# Minibinder recognition of a YCII-related domain-containing protein

The target was a YCII-related domain-containing protein from Actinomycetes, possibly a single domain of it.

Target sequence: MAKYVLLKHYRGAPAGVNDVPMEQWSERDVADHLQYMEDFAERLRESGEFVDSLALSDRGTFVRYDGVGRPPLTDSAALDAKDLVAGWMIIDVADHDRALELAAELSAEPGKDGEPIHEWLELRPVLG

Starting binder: SIKTIEEEQKLLRDFKNALKLELELNRKYGSLSHRDVFMKVIDMITEEFGISKQELRPHLRSYF

This is the structural model for those sequences.
């Protein structure tokens, strides 16, 4: 068994195939998308392959220690959006081929008019 | 509109909690499709935060 992180990015989202912003989806399209995501997670819970998942804001703050008795230094300047993580899921799977299979299945999530989004997802092995 | 980080955190937390509860209630006592449960939760959250469905959708993009 090995753990992987599936990473969804704000600017790393798919381009060129069904790249319609969610604001333009019907209410039914959004509901179908969310249902797919919950069904995917539930199947992984049942198989024991789901560990955890979280959504992340696009409003990150860089923070640095500035010395004893000093407030932290912060920087909230716009980040390169291709590196900005929008969400993550940790999976615990038999091998890398299984992780690839799950990542591809998630990348086929429905979008506008129920068509697969073909979203690029980053699959990163967990060290340890 | 959702203007602060705290508001966005509450929005997604309330959405996830409402969805979990509504799916459980529907499984035990209801007859709605899963799609209709998700539509109901969207309506509940837009009303709670005083935002349109269009305004809600970008926040759901990061749902994972």
């Amino acid at each position: 068994m090995a753990k992987y992180v599936l990473l969804k990015h704000y600017r790393g989202a798919p381009a060129g195939v069904n790249d319609v912003p969610m604001e333009q989806w019907s209410e039914r399209d959004v509901a179908d998308h969310l249902q797919y995501m919950e069904d995917f997670a539930e199947r992984l819970r049942e198989s024991g392959e789901f560990v955890d998942s979280l959504a992340l804001s696009d409003r990150g703050t860089f923070v640095r220690y500035d010395g004893v008795g000093r407030p932290p230094l912060t920087d909230s300047a716009a980040l390169d959006a291709k590196d900005l993580v929008a969400g993550w899921m940790i999976i615990d799977v038999a091998d890398h081929d299984r992780a690839l299979e799950l990542a591809a299945e998630l990348s086929a999530e429905p979008g506008k008019d129920g068509e697969p989004i073909h979203e690029w997802l980053e699959l990163r092995p967990v060290l340890g | 509109s959702i203007k602060t980080i705290e508001e966005e955190q509450k929005l997604l937390r309330d959405f996830k909690n409402a969805l979990k509860l509504e799916l459980e209630l529907n499984r035990k006592y209801g007859s709605l499709s899963h799609r209709d449960v998700f539509m109901k939760v969207i309506d509940m959250i837009t009303e709670e935060f005083g935002i349109s469905k269009q305004e809600l959708r970008p926040h759901l993009r990061s749902y994972f």

All structures and binding outcomes here are predictions drawn from modelled interfaces, not measurements.

## The binder's two ends

The first mutant carried T4→S in the binder's N-terminal loop, where threonine made a backbone hydrogen bond to target R59. It scored level with the starting design. Serine kept that bond, suggesting that threonine's methyl group mattered little, although hydrogen bonds from binder K3 and E8 disappeared.

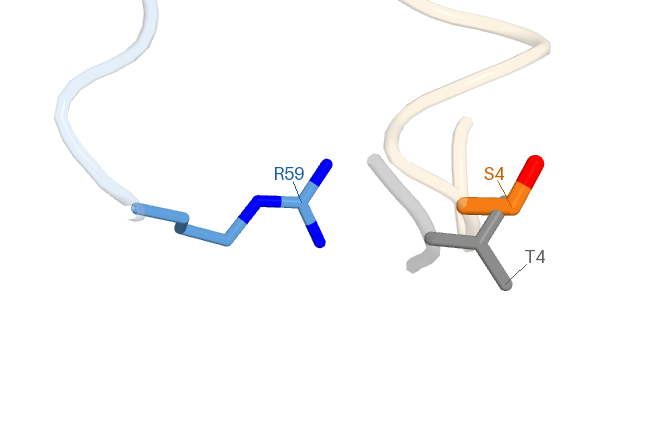
T4→S beside target R59, with the old side chain gray, the new one orange and target residues blue. The close-ups each come from a single predicted structure, whose polar contacts are dashed; only those that persist from model to model count as bonds in the text.

F64→M replaced the binder's terminal ring, which lay against target L6, K8, M37, G87, W88, M89 and L106. Predicted affinity held steady. Methionine reached only K8, G87 and W88 and lost a backbone hydrogen bond to target S53; the contacts did not explain this tolerance.

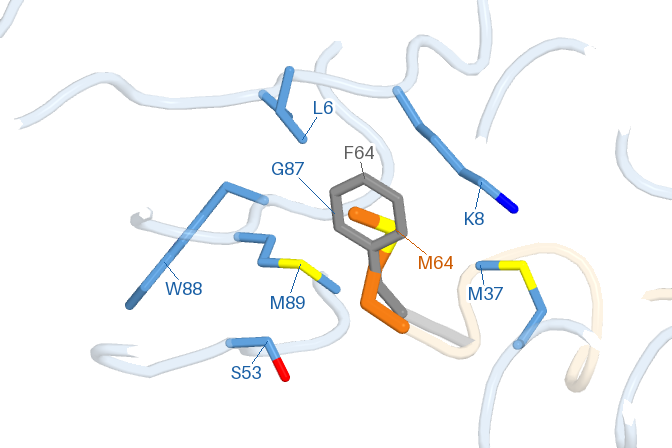
F64→M among target residues including L6, K8, M37 and W88.

In helix 1, E8→Q neutralized a glutamate that hydrogen-bonded to target S57 and formed a salt bridge with R59, close to the like-charged D58. The modelled interface was about as good as before. Glutamine bonded to S57 and D58, so relief from repulsion may have offset the lost salt bridge.

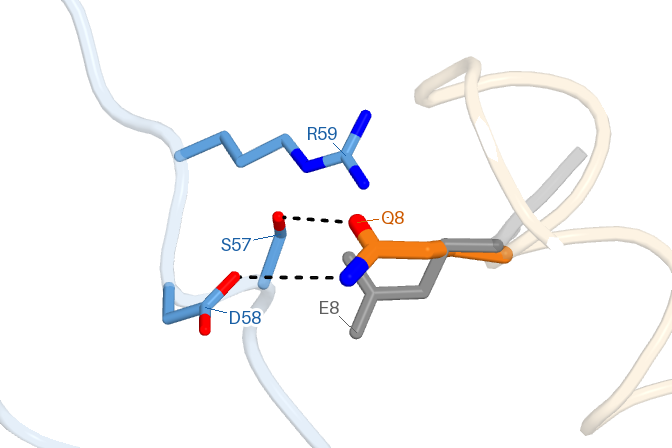
E8→Q beside target S57, D58 and R59.

## Helices 2 and 3

H34→I changed a helix 2 histidine resting on target Q35. The mutant scored alongside the starting design. Isoleucine met the same glutamine, a contact that apparently needed no imidazole ring.

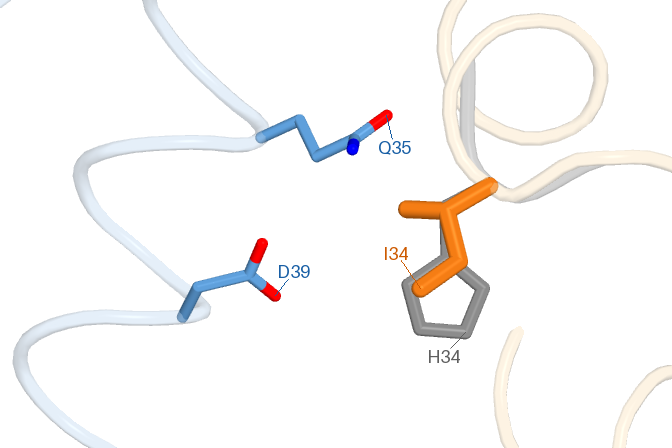
H34→I near target Q35 and D39.

Q54→K/R57→M altered helix 3. Binder Q54 and R57 hydrogen-bonded to the target backbone at E23 and W25, respectively, and the arginine also lay against M22, E23 and V30. Predicted affinity hardly moved. Both bonds vanished: lysine only grazed target E23, while methionine touched M22, E27 and V30. Nonpolar packing may have compensated, but the two mutations' effects could not be separated.

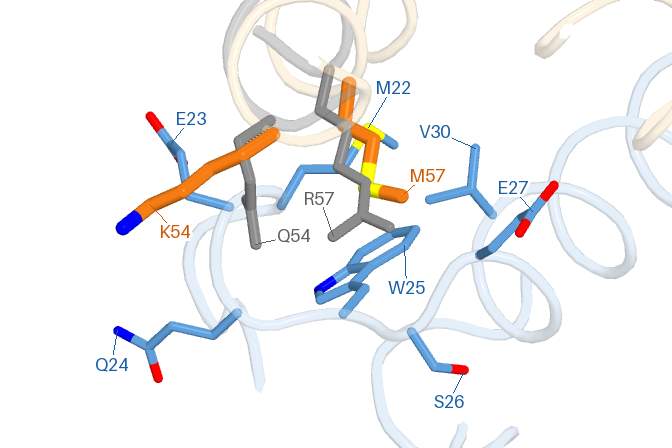
Q54→K/R57→M near target M22, E23, W25, E27 and V30.

H34→Q put an amide in place of the histidine against target Q35. The modelled interface neither improved nor deteriorated. Glutamine kept the contact, as isoleucine had, suggesting indifference to polarity here.

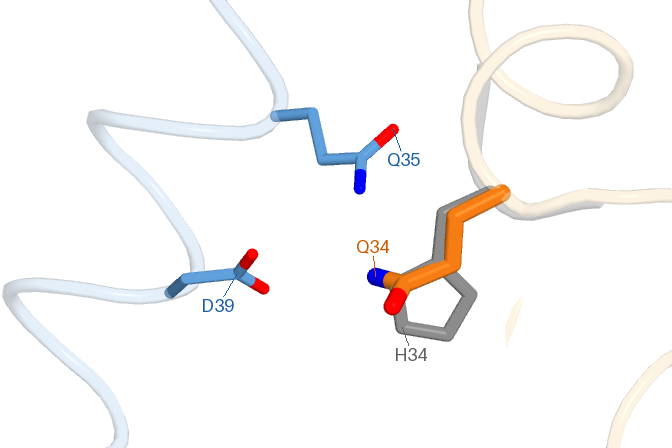
H34→Q near target Q35 and D39.

## The N-terminal contacts and binder L60

At the start of helix 1, I5→Q replaced an isoleucine that leaned on target R59. Predicted affinity fell. The mutant could not be placed reliably on the target, so its contacts were unknown. A nonpolar side chain may better suit arginine's hydrocarbon stem.

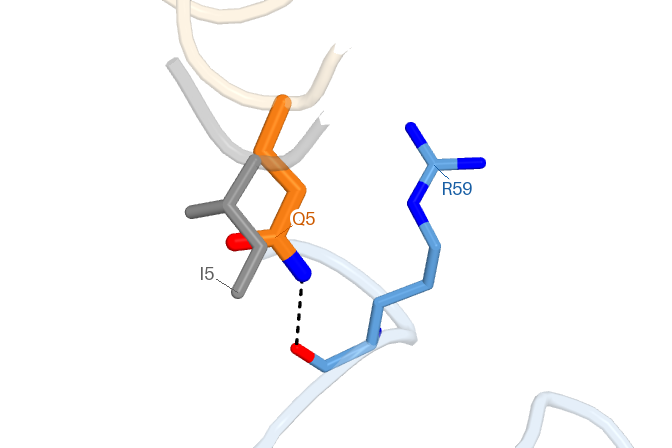
I5→Q beside target R59.

T4→Y/L60→F introduced two aromatic rings. Binder T4 had bonded through its backbone to target R59, while L60 in helix 3 only brushed target M22, V30 and L34. This mutant scored far below the starting design. No dependable binding arrangement emerged; crowding was plausible, but either mutation could have been responsible.

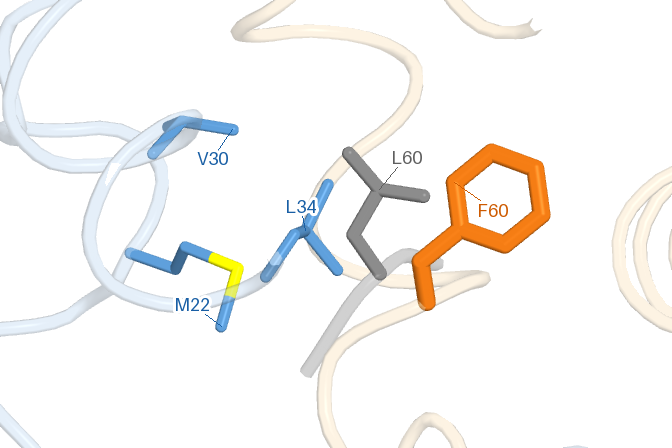
L60→F near target M22, V30 and L34.

E8→Y exchanged the glutamate linked to target S57 and R59 for a phenol ring. The modelled interface deteriorated, and the binder's placement became uncertain. Since neutral glutamine had been tolerated, tyrosine's bulk or shape seemed a likelier cause than lost charge alone.

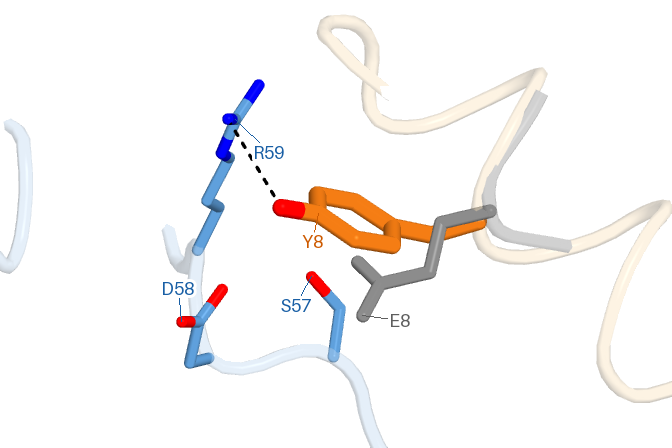
E8→Y beside target S57, D58 and R59.

## The target surface from M22 to E38

M39→I changed a helix 2 methionine lying against target E27 and A31. Predicted affinity rose, and this mutant replaced the start as the best design so far. Isoleucine kept both partners, while binder D43 came near the like-charged target E27. These contacts did not account for the gain, though a branched, less flexible side chain may have fitted more snugly.

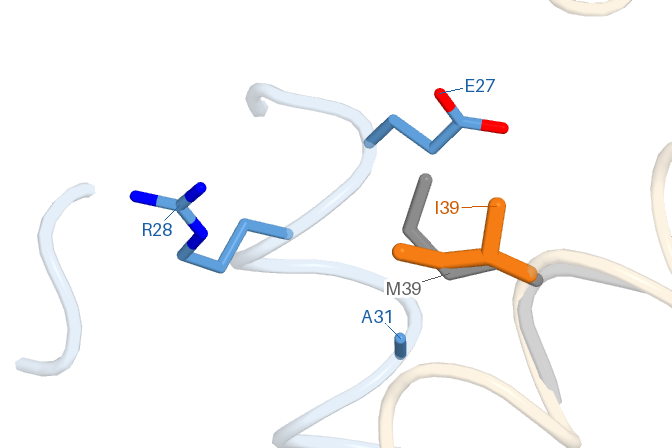
M39→I near target E27, R28 and A31.

On that background, R61→S shortened a helix 3 arginine that formed a salt bridge with target E119, touched M22 and sat near the positive K8. The mutant scored below the best design so far. Serine retained only the M22 contact, and binder S62 parted from target A86. The salt bridge had probably outweighed any repulsion.

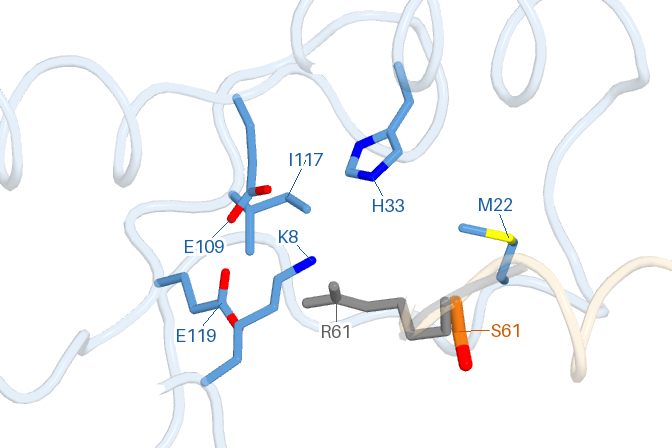
R61→S near target K8, M22, E109 and E119.

R57→F replaced the arginine that touched target M22, E23 and V30 and bonded to the W25 backbone. The modelled interface improved greatly, and the mutation was carried forward with I39. Phenylalanine covered target M22, E27 and V30, while binder I42 gained contact with V30 and binder L60 with M22. Methionine had reached the same three residues without benefit, albeit alongside Q54→K, so the broad, rigid ring probably offered more than hydrophobicity alone.

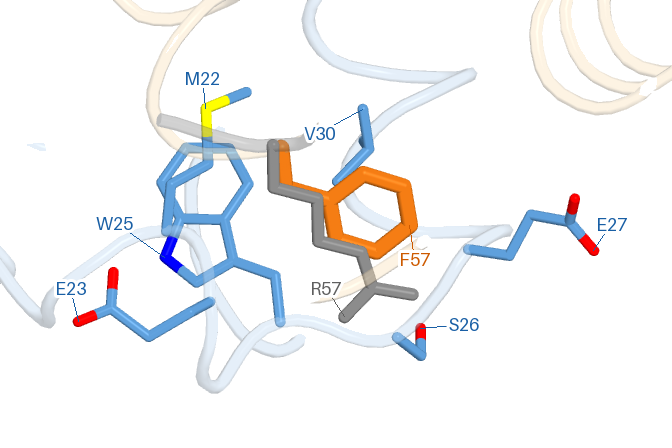
R57→F near target M22, E23, W25, E27 and V30.

L12→M/F38→I changed a helix 1 leucine with no lasting target contact and a helix 2 ring touching target A31, L34, Q35 and E38. The pair scored above the best design so far, and both mutations were kept. Methionine reached target A55; isoleucine retained A31, L34 and Q35, while binder H34 picked up target E38. Binder I42 lost its contact with target V30. Added reach or reduced bulk might have helped, but neither mutation was tested alone.

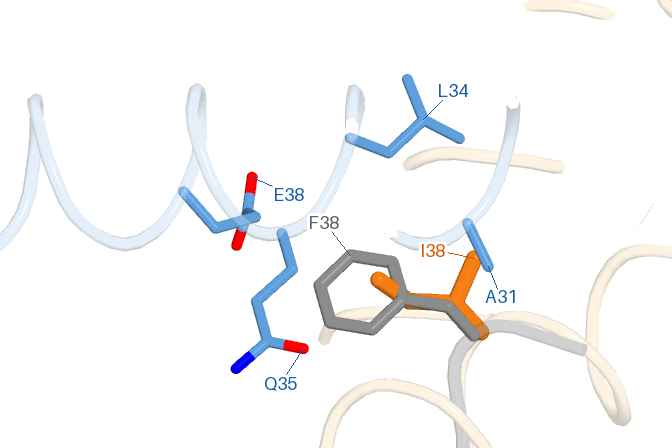
F38→I beside target A31, L34, Q35 and E38.

## The C-terminal pocket and the interface rim

F64→Y added a hydroxyl to the terminal ring, which nestled between the target's strands and its helical residues M37 and L106. Predicted affinity was essentially unchanged. Tyrosine kept most contacts and traded packing against target L6 for a hydrogen bond to its backbone, perhaps just repaying the cost of burying a polar group.

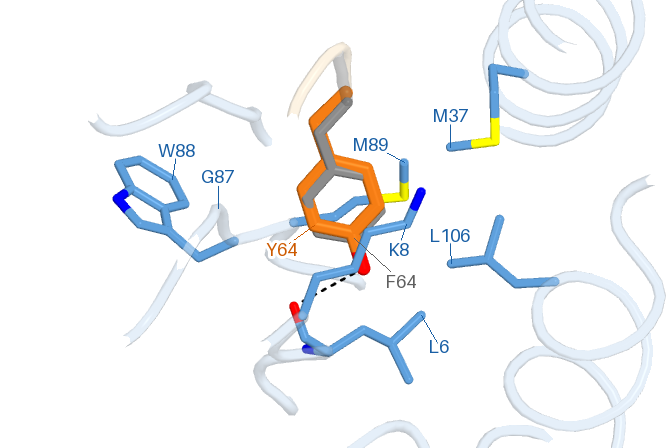
F64→Y among target residues including L6, M37, W88 and L106.

S31→N altered a binder loop residue that had no persistent partner on the target. It scored on a par with the best design so far. Asparagine found no partner either, consistent with a position outside the interface.

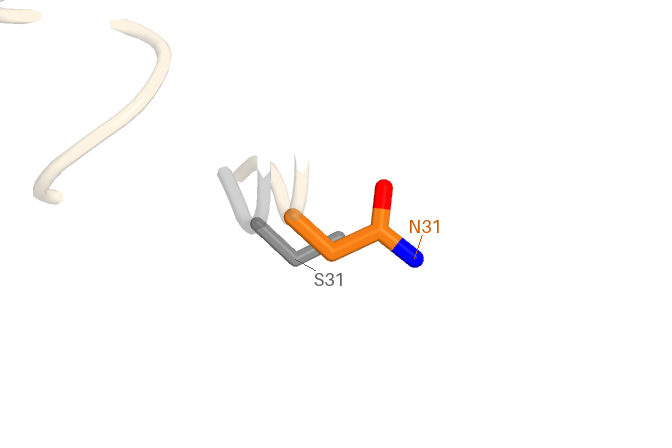
S31→N, with no target residue close enough to draw.

In helix 1, L23→M replaced a leucine that only skimmed target E38. The modelled interface remained comparable. Methionine made no sustained contact, so there was probably little at stake.

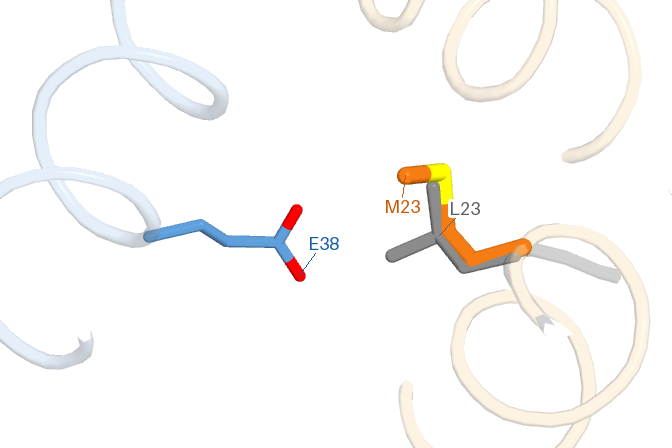
L23→M near target E38.

H34→K/F64→W changed both the histidine against target Q35 and E38 and the ring in the terminal pocket. Predicted affinity stayed about the same. Lysine formed salt bridges with target D39 and E42, while tryptophan reached target L121 but lost G87. Water may have weakened the new charge pairs, or the mutations may have offset each other.

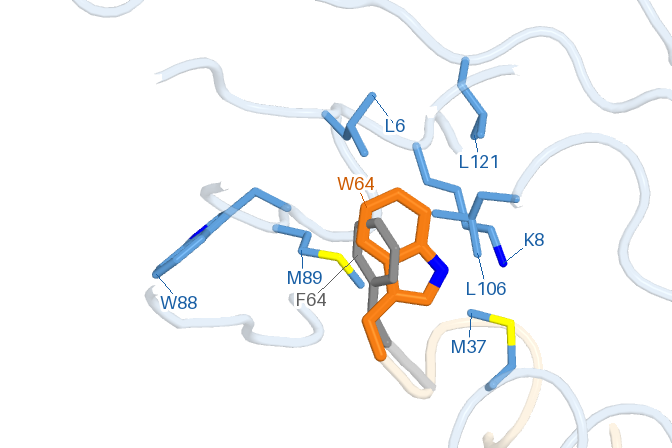
F64→W among target residues including L6, M37, W88 and L121.

Y63→I replaced a C-terminal loop tyrosine that touched target L34 and E38 and hydrogen-bonded to the latter. The mutant scored roughly even with the best design so far. Isoleucine kept L34 and made a backbone hydrogen bond to target K8, while binder F64 lost its bond to target S53. The tail may have exchanged interactions of similar worth.

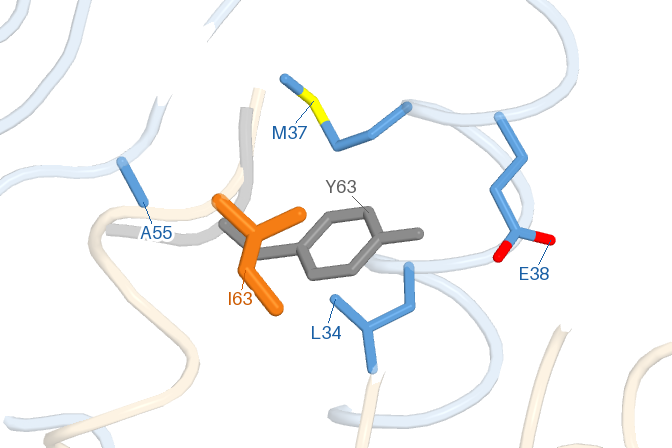
Y63→I near target L34, M37, E38 and A55.

## The whole interface

The best design overall carried L12→M/F38→I/M39→I/R57→F and scored far above the start.

Final binder: SIKTIEEEQKLMRDFKNALKLELELNRKYGSLSHRDVIIKVIDMITEEFGISKQELFPHLRSYF

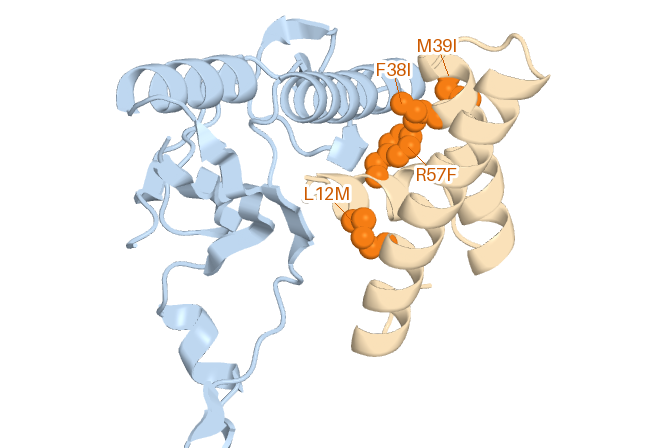
The final complex, with the target pale blue, the binder pale orange and side chains that differ from the start as orange spheres.

The predictions favored nonpolar packing on the target surface around M22, V30 and A31, supplied by phenylalanine at binder position 57 and isoleucine at 39. Binder M12 and I38 were favored as a pair. Around this center, the models preferred arginine at binder 61, opposite target E119, and isoleucine at binder 5, against target R59. Binder position 8 accepted glutamate or glutamine, both able to hydrogen-bond to target S57.

Binder position 64 made extensive contacts yet tolerated several large, mostly nonpolar side chains. Positions 34 and 63 were also permissive, and new polar contacts at these three sites brought no clear predicted gain. The changes to avoid, according to the predictions, were glutamine at binder 5, tyrosine at 8, serine at 61, and the combination of tyrosine at 4 with phenylalanine at 60.